The target was a DUF458 domain-containing protein from Bacillota, or possibly one domain of it.

Target sequence: MKMTFFISPTKGRLSFNQVFRDMLAFVNEHPEDSYKLIVGTDSQVRTDVYYVTAIVVLRVGKGGRFYYTKERQRGMISLKQRIFLETARSLEVASRLAGKIMSIGKTDLNIEIHLDVGEQGKTKEIIREVVGMVTGSGFDARIKPDSYGASKVADKFTK

The starting design was a 64-residue minibinder: MTIEEKFKAAGIPPDILPQILEILDNAKAKLLAEGIAKDDKTADQIVDKAANNLVKIWKWYKSQ

Modelled complex:
Amino acid sequence: MKMTFFISPTKGRLSFNQVFRDMLAFVNEHPEDSYKLIVGTDSQVRTDVYYVTAIVVLRVGKGGRFYYTKERQRGMISLKQRIFLETARSLEVASRLAGKIMSIGKTDLNIEIHLDVGEQGKTKEIIREVVGMVTGSGFDARIKPDSYGASKVADKFTK
Amino acid sequence: MTIEEKFKAAGIPPDILPQILEILDNAKAKLLAEGIAKDDKTADQIVDKAANNLVKIWKWYKSQ
Repeated sequence: MKMTFFISPTKGRLSFNQVFRDMLAFVNEHPEDSYKLIVGTDSQVRTDVYYVTAIVVLRVGKGGRFYYTKERQRGMISLKQRIFLETARSLEVASRLAGKIMSIGKTDLNIEIHLDVGEQGKTKEIIREVVGMVTGSGFDARIKPDSYGASKVADKFTK
Repeated sequence: MTIEEKFKAAGIPPDILPQILEILDNAKAKLLAEGIAKDDKTADQIVDKAANNLVKIWKWYKSQ
């Protein structure tokens, strides 16, 4: 129903397919370098809940680009519910991104999802189980606060 | 089982069930519009897999 767009600070409003093409152009400028694709969602409760999902492409050690989309959701304030919906939103975007990557045969380009698993989710066994579920979908996972790239972007735009 | 039935059986609360169903419904539309899924059957398969993964994540999260 609602067609969402992403915002690039340098290129303005982009469709998802335009984001993908811009990322590929960025990677192909220096194909010899290593790249990380990161998807993460953060949220802020005000009168409504605002979710910011970010896609970050990092050229390891040299900088990156990011794209984000912002959605308002009325009437939800539970922390546990909010964390679960952040995960769902990140998986939705990451699945679409992975689908595009696979369609062009770029199997060496891995997606990391940055998750909030709460305090109980920080034990080694819990981290391994969550990573296993995400890896079964074709992604690597990182747990907050281990990496702040996409999470920092999302956090800045929920305020 | 339908996706909604799977989510209810997994104990996903009614407070958030409409939001999760909306996310998946929009995901199907996006998969088709963005050319990731070539037809409804492929889009449904992708969305069903995502729903199964969300059920697993919810059950795991609740069991901790």

The site lay mainly on target helices. One stretch ran from hydrophobic Phe84 and Leu85 to charged Glu92, Arg96 and Lys100, while another presented Ile126, Val130 and Met133. Every structure here, like every gain, loss or tie, was estimated by computation rather than measured. Each design was made from the running best and compared with it. Replacements always refer to the binder, and the residues they touched belong to the target.

## Design 1

In p.Ile23Met/p.Tyr61Pro, the original isoleucine had rested against target Arg89 and Glu92, and the tyrosine against Lys80. Computed binding went down sharply, and no reliable binding mode emerged. Proline may have disrupted the binder's third helix, though its effect could not be separated from methionine's.

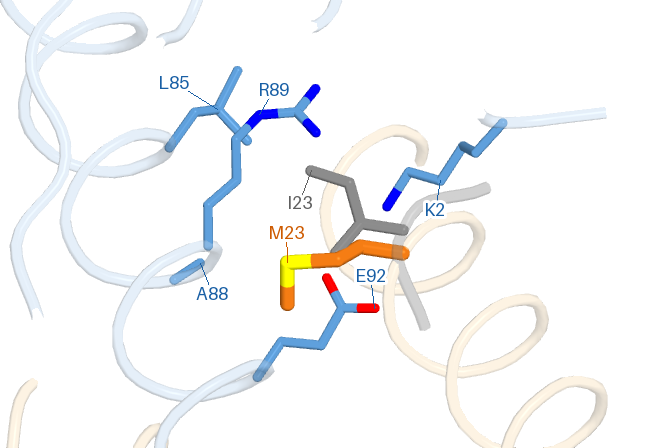
The p.Ile23Met replacement, with the old side chain in gray, the new in orange, and target residues including Arg89 and Glu92 in blue. Here and below, any dashes link polar atoms that lie close in one sampled model; a bond that most other predictions lack is treated as absent in the text.

## Design 2

Before p.Ile16Val/p.Glu34Lys, binder loop residue Ile16 touched target Gln81, Phe84 and Leu85. Glu34, in the binder's second helix, touched Phe16, formed a salt bridge with Arg96 and made backbone hydrogen bonds with Asn17 and Lys100. The pair was predicted to be strongly deleterious. The binder could not be placed confidently, perhaps because lysine brought positive charge toward an already positive patch.

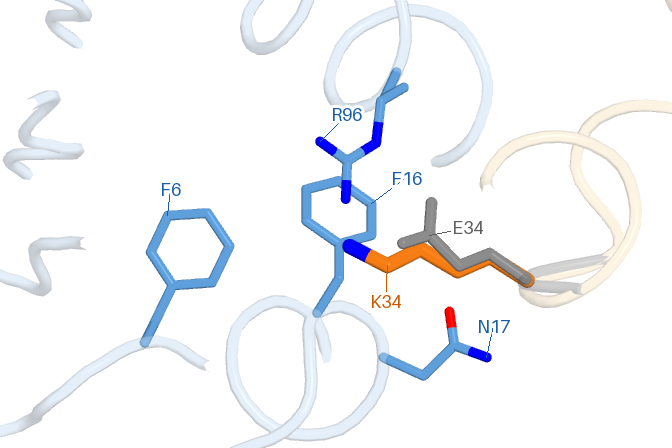
Overlay of p.Glu34Lys on the earlier pose, near target Phe16, Asn17 and Arg96.

## Design 3

The replacement p.Ala27His enlarged a second-helix residue that touched only target Glu92. It was predicted to stabilize the complex greatly and became the running best. Histidine kept that contact and also reached Arg96, suggesting that its polar ring filled space beside these charged residues that a methyl group had left empty.

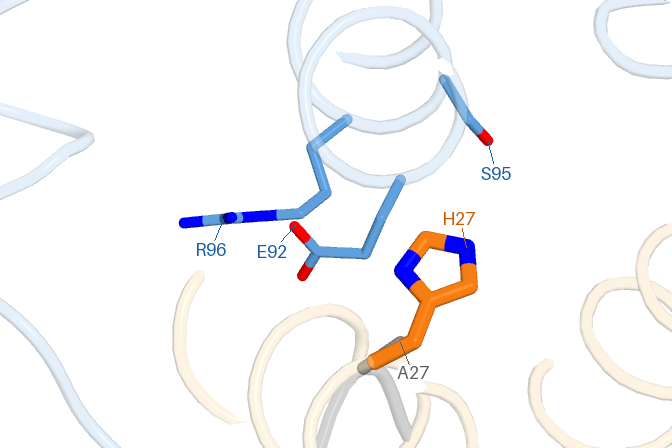
The p.Ala27His replacement beside target Glu92, Ser95 and Arg96.

## Design 4

With p.Tyr61Asp, a short acid replaced the third-helix ring lying against target Lys80. Predicted binding was far weaker, with no dependable model of the complex. Although aspartate could in principle pair with lysine, the position apparently needed nonpolar bulk more than opposite charge.

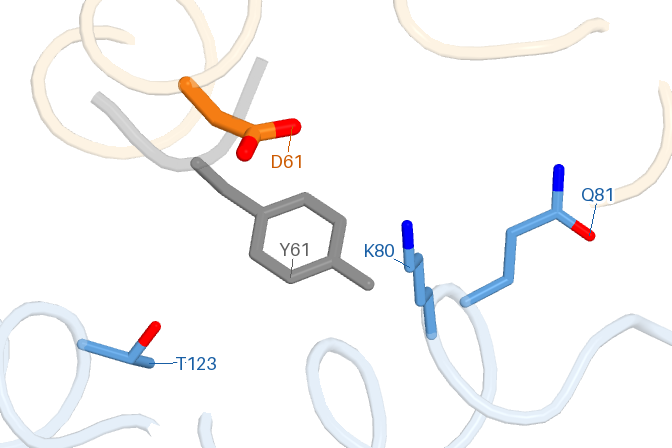
Overlay of p.Tyr61Asp on the earlier pose, near target Lys80 and Gln81.

## Design 5

The pair p.Ala29Leu/p.Lys56His changed a second-helix alanine with no steady partner and a third-helix lysine resting on target Met133. This design was expected to be a weaker binder. Leucine reached Met1, but histidine only grazed Met133, so losing the packing of lysine's long stem may have outweighed the new contact.

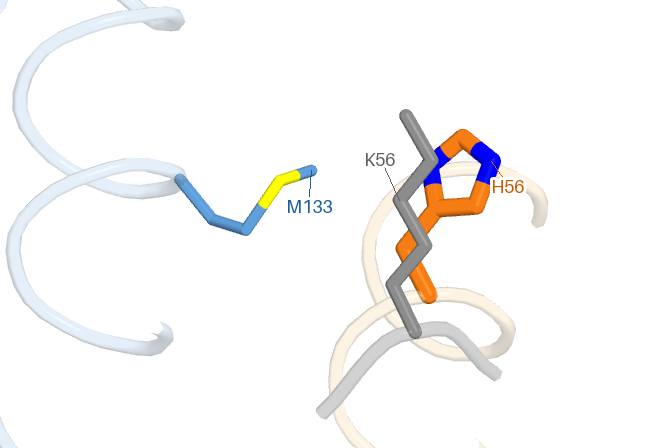
The p.Lys56His replacement beside target Met133.

## Design 6

In p.Ile23Val/p.Lys56Ile, the outgoing isoleucine had touched target Arg89 and Glu92, and the lysine Met133. The combination was predicted to destabilize the complex severely. Binder Ile56 kept Met133, but Val23 reached only Arg89, and other contacts rearranged. Shorter reach at position 23 was a plausible cause, although both incoming residues also favor helices less than those they replaced.

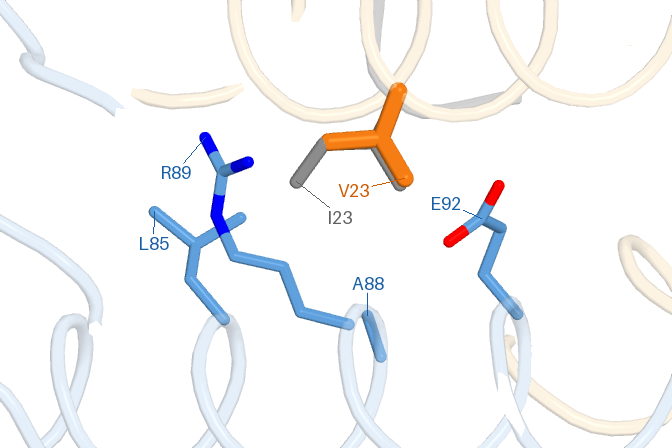
The p.Ile23Val replacement near target Leu85, Arg89 and Glu92.

## Design 7

The pair p.Ile36Lys/p.Asn53Tyr altered a loop isoleucine nestled against target Arg96, Gly99 and Lys100, and a third-helix asparagine touching Val130. Computed binding fell steeply, leaving the binder's position uncertain. Lysine may have been repelled by the two basic target residues, with tyrosine's share unknown.

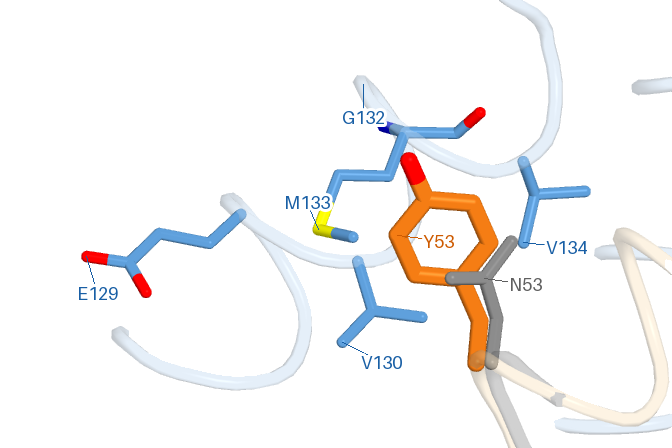
Overlay of p.Asn53Tyr on the earlier pose, near target Val130, Met133 and Val134.

## Design 8

Before p.Leu31Gln/p.Asn53Trp, the second-helix leucine only brushed target Arg96, while the asparagine met Val130. The pair was predicted to be roughly neutral and was not kept. Glutamine skimmed Ser95 and Arg96, and tryptophan lay against Leu91 and Ile127. A large ring could thus be accommodated, but losses elsewhere, including binder Ile16's contacts with Ile77 and Leu85, may have offset any gain.

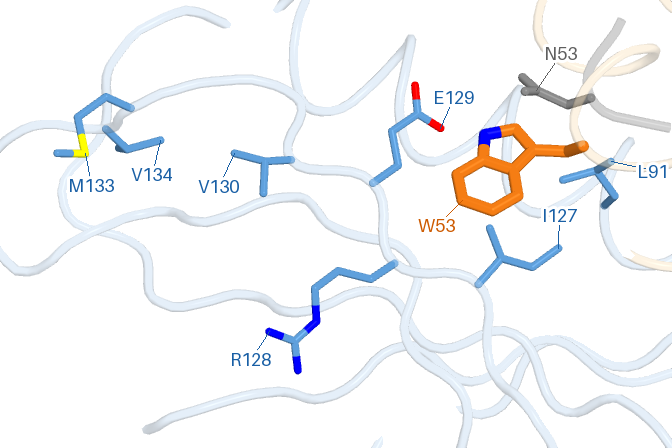
The p.Asn53Trp replacement among target Leu91, Ile127 and Val130.

## Design 9

In p.Glu34Lys/p.Asn53Met, the glutamate paired with target Arg96 was exchanged along with the asparagine on Val130. Predicted binding was much weaker, and no credible arrangement was found. Since position 53 had tolerated a bulky residue, the charge reversal was the likelier cause.

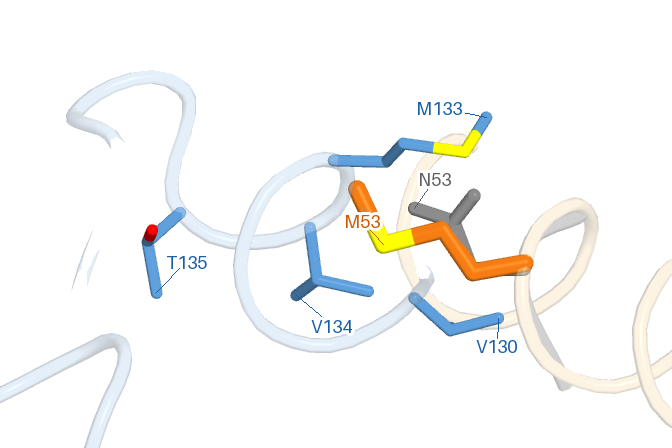
Overlay of p.Asn53Met on the earlier pose, near target Val130 and Met133.

## Design 10

The pair p.Gln19Ser/p.Glu34Gly trimmed two second-helix residues. Glutamine had touched target Gln73 and Leu85 and hydrogen-bonded to Arg89, while glutamate had engaged Phe16, Arg96 and Lys100. The change was predicted to be highly deleterious. No trustworthy contacts could be assigned, but glycine could not supply the salt bridge and might have loosened the helix.

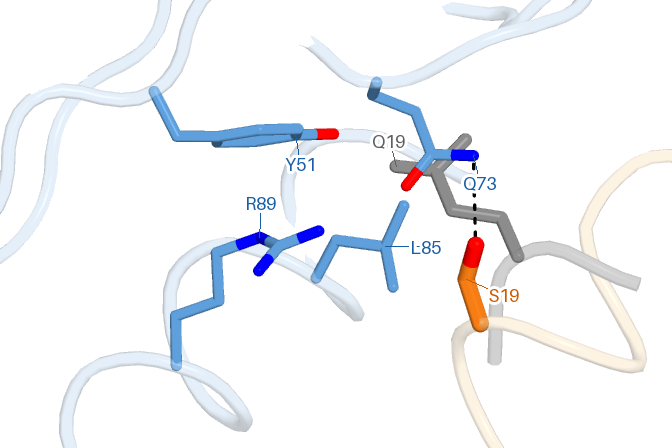
The p.Gln19Ser replacement near target Gln73, Leu85 and Arg89.

## Design 11

With p.Glu34Gly/p.Leu54Glu, the acidic partner of target Arg96 changed together with a third-helix leucine seated on Phe84 and Ala88. Computed binding went far down. The binder shifted, leaving Gly34 in faint contact with Ser95, Gly99 and Met102, while its Glu54 touched Phe84 and hydrogen-bonded to Gln81. Losing a salt bridge and putting charge on a hydrophobic patch could both have contributed.

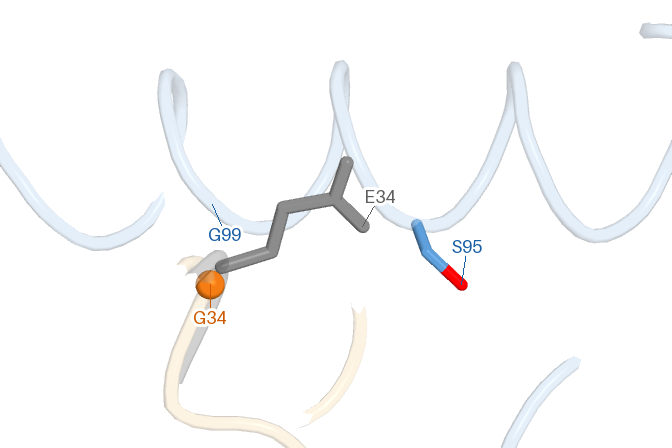
The p.Glu34Gly replacement near target Ser95 and Gly99, with the old binder laid onto the new pose.

## Design 12

The pair p.Lys30Thr/p.Glu34Lys involved two salt bridges: binder Lys30 had paired with target Glu92, despite lying against the like-charged Arg96, and binder Glu34 with Arg96 itself. A far weaker binder was expected. The complex could not be modelled with confidence, plausibly because the second helix no longer complemented the target's charges.

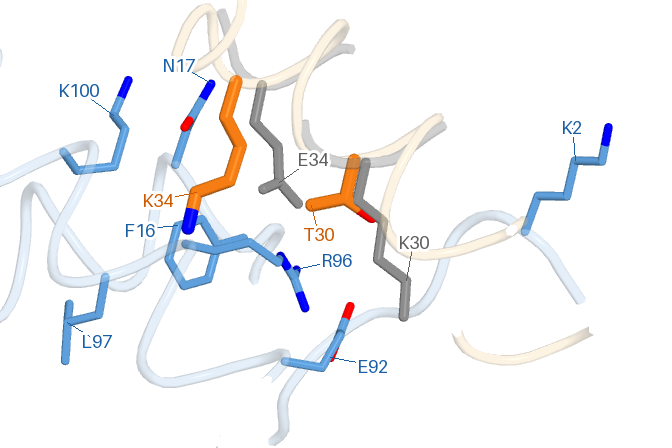
Overlay of p.Lys30Thr/p.Glu34Lys on the earlier pose, near target Glu92, Arg96 and Lys100.

## Design 13

In p.Glu34Ser/p.Tyr61Trp, the glutamate had bridged to target Arg96 and the tyrosine had leaned on Lys80. The pair was predicted to destabilize the complex greatly, and no clear placement resulted. As in every other design lacking binder Glu34, the missing acid was a likely factor, though tryptophan's bulk might have added to the cost.

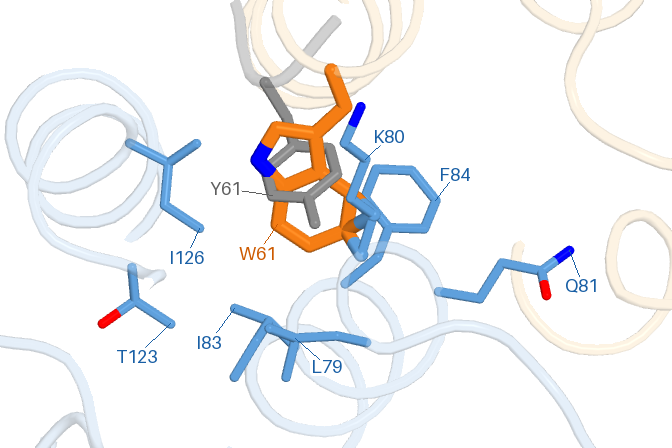
The p.Tyr61Trp replacement near target Lys80, Ile83 and Phe84.

## Design 14

Both halves of p.Ile23Asp/p.Asn26Gln lay in the second helix, where isoleucine met target Arg89 and Glu92 and asparagine lightly touched Met1 and Lys2. Predicted binding was much weaker, with the geometry unresolved. Aspartate probably sacrificed nonpolar packing and may have repelled Glu92, but it was not tested alone.

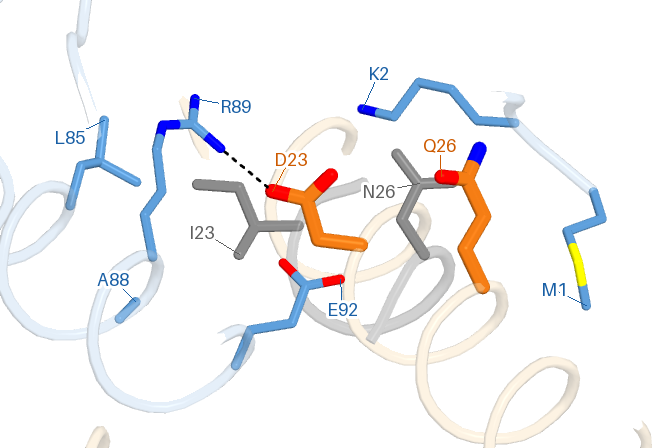
The p.Ile23Asp/p.Asn26Gln pair near target Met1, Lys2, Arg89 and Glu92.

## Design 15

The replacement p.Gln64Glu made an acid of the binder's last residue, which scarcely reached target Lys122. Computed binding was essentially unchanged, and the running best stood. Glutamate made fuller contact with Lys122, but a presumably mobile chain end may have gained little from it.

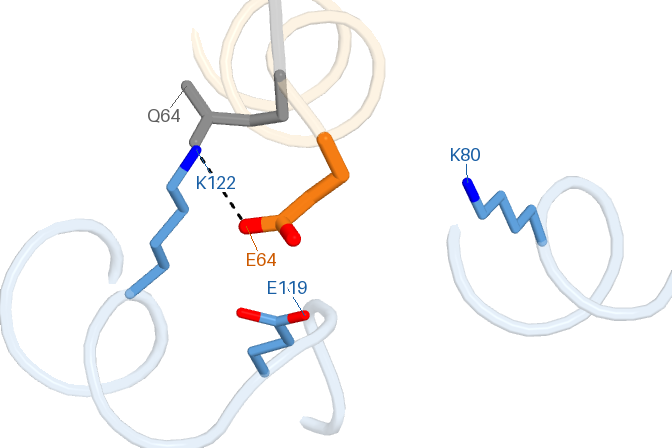
The p.Gln64Glu replacement near target Lys80, Glu119 and Lys122.

## Design 16

Before p.Ile12Met/p.Ala29Gln, the loop isoleucine only grazed target Phe84, and the alanine had no lasting contact. The pair was predicted to be beneficial and joined His27 in the running best. Methionine settled against Phe84 and glutamine against Met1, although binder Gln19 lost its hydrogen bond to Arg89. Longer reach probably helped at one or both positions.

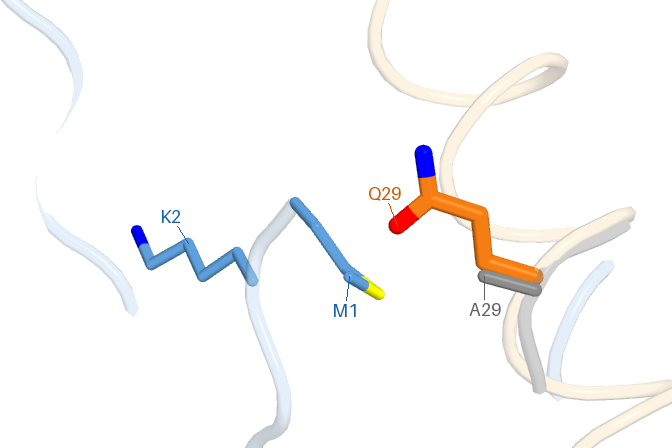
The p.Ala29Gln replacement beside target Met1 and Lys2.

## Design 17

The pair p.Ile36Tyr/p.Asn53Trp put rings in place of the isoleucine on target Arg96, Gly99 and Lys100 and the asparagine, now on Val134. Computed binding dropped heavily. Tryptophan touched Thr87, Leu91, Val130 and Met133, but tyrosine retained only Gly99. Because tryptophan had been tolerated in design 8, a poor fit in the binder loop seemed the better explanation.

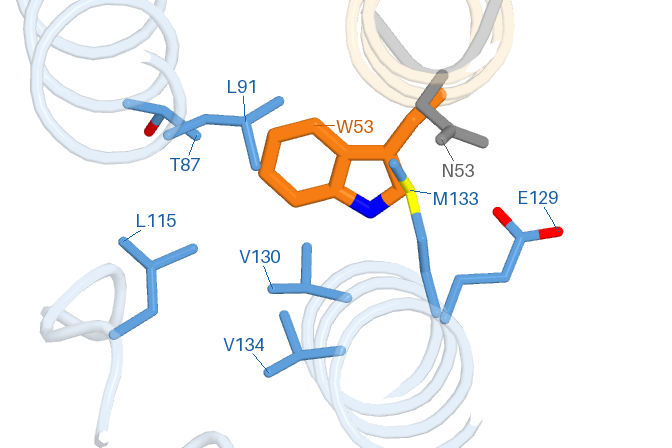
The p.Asn53Trp replacement among target Thr87, Leu91, Val130 and Met133.

## Design 18

On its own, p.Ile36Asp changed that same loop isoleucine lying across target Arg96, Gly99 and Lys100. It was predicted to be strongly deleterious. Aspartate formed a salt bridge with Lys100 but left the other two, and binder Glu34 lost its backbone hydrogen bond to Lys100. Even beside positive charges, nonpolar packing appeared to be worth more here than an ion pair.

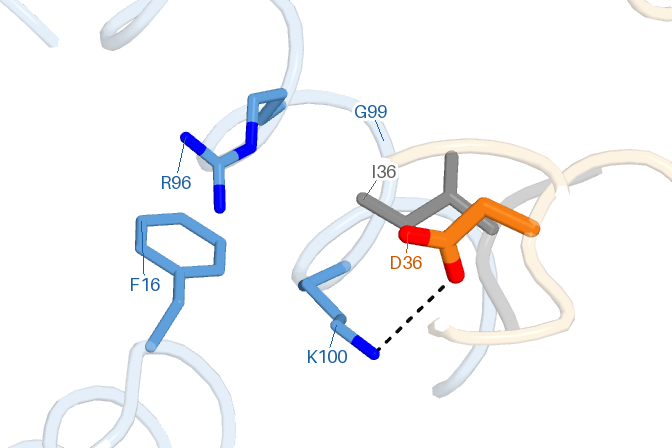
The p.Ile36Asp replacement near target Arg96, Gly99 and Lys100.

## Design 19

The pair p.Trp60Phe/p.Tyr61Leu shrank two third-helix neighbors. In the running best, tryptophan touched target Val117, Thr123 and Ile127, while tyrosine lay on Ile83 and Phe84, with a hydrogen bond to Thr87 and a backbone one to Lys80. Predicted binding was stronger, and both were kept.

Phenylalanine sat against Ile126, Glu129, Val130 and Met133, and leucine against Ile83, Phe84 and Val130. Binder Phe7 also reached Phe84, while binder Ile57 traded Phe84 and Val130 for Met133. The smaller hydrophobic pair may have seated the helix better, though neither could be credited alone.

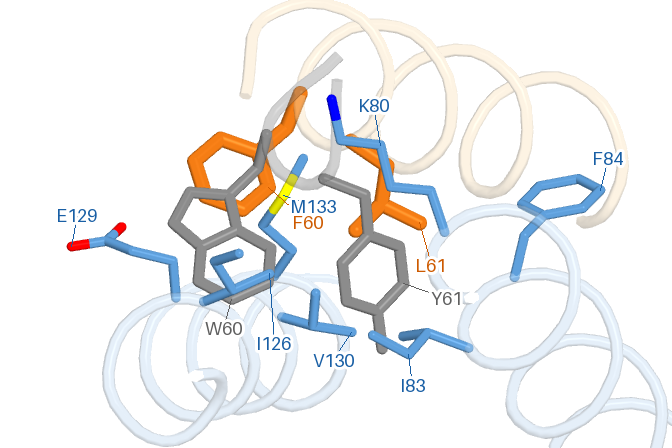
The p.Trp60Phe/p.Tyr61Leu pair among target Ile83, Phe84, Ile126, Val130 and Met133.

## What the predictions favored

The overall best was design 19, which carried p.Ile12Met/p.Ala27His/p.Ala29Gln/p.Trp60Phe/p.Tyr61Leu. Its interface was modelled confidently, and it was expected to be a far stronger binder than the start.

Its sequence: MTIEEKFKAAGMPPDILPQILEILDNHKQKLLAEGIAKDDKTADQIVDKAANNLVKIWKFLKSQ

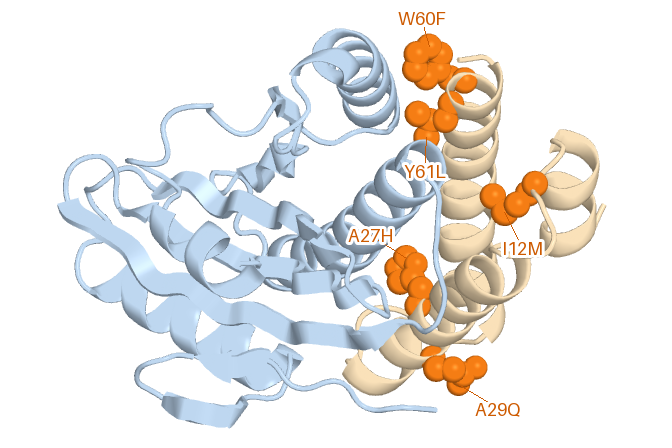
The final complex, with the target in pale blue, the binder in pale orange, and side chains differing from the start as orange spheres.

The predictions favored hydrophobic cover for target Phe84, supplied by binder Phe7, Met12, Ile20, Leu54, Trp58 and Leu61, with binder Ile57 and Phe60 extending it to target Met133. Along the target's charged stretch, they favored binder Lys30 opposite Glu92, Glu34 opposite Arg96, and an aliphatic Ile36 in the loop. The clearest single gain came from binder His27, which in the final model touched Glu92 and Arg96 and hydrogen-bonded to Ser95.

The firmest warnings were against aspartate at binder positions 36 and 61. Paired replacements also argued against removing Glu34, replacing Ile23, charging position 54 or putting proline in the third helix. Overall, predicted binding was best when the binder kept its salt bridges and nonpolar packing and filled the space beside them.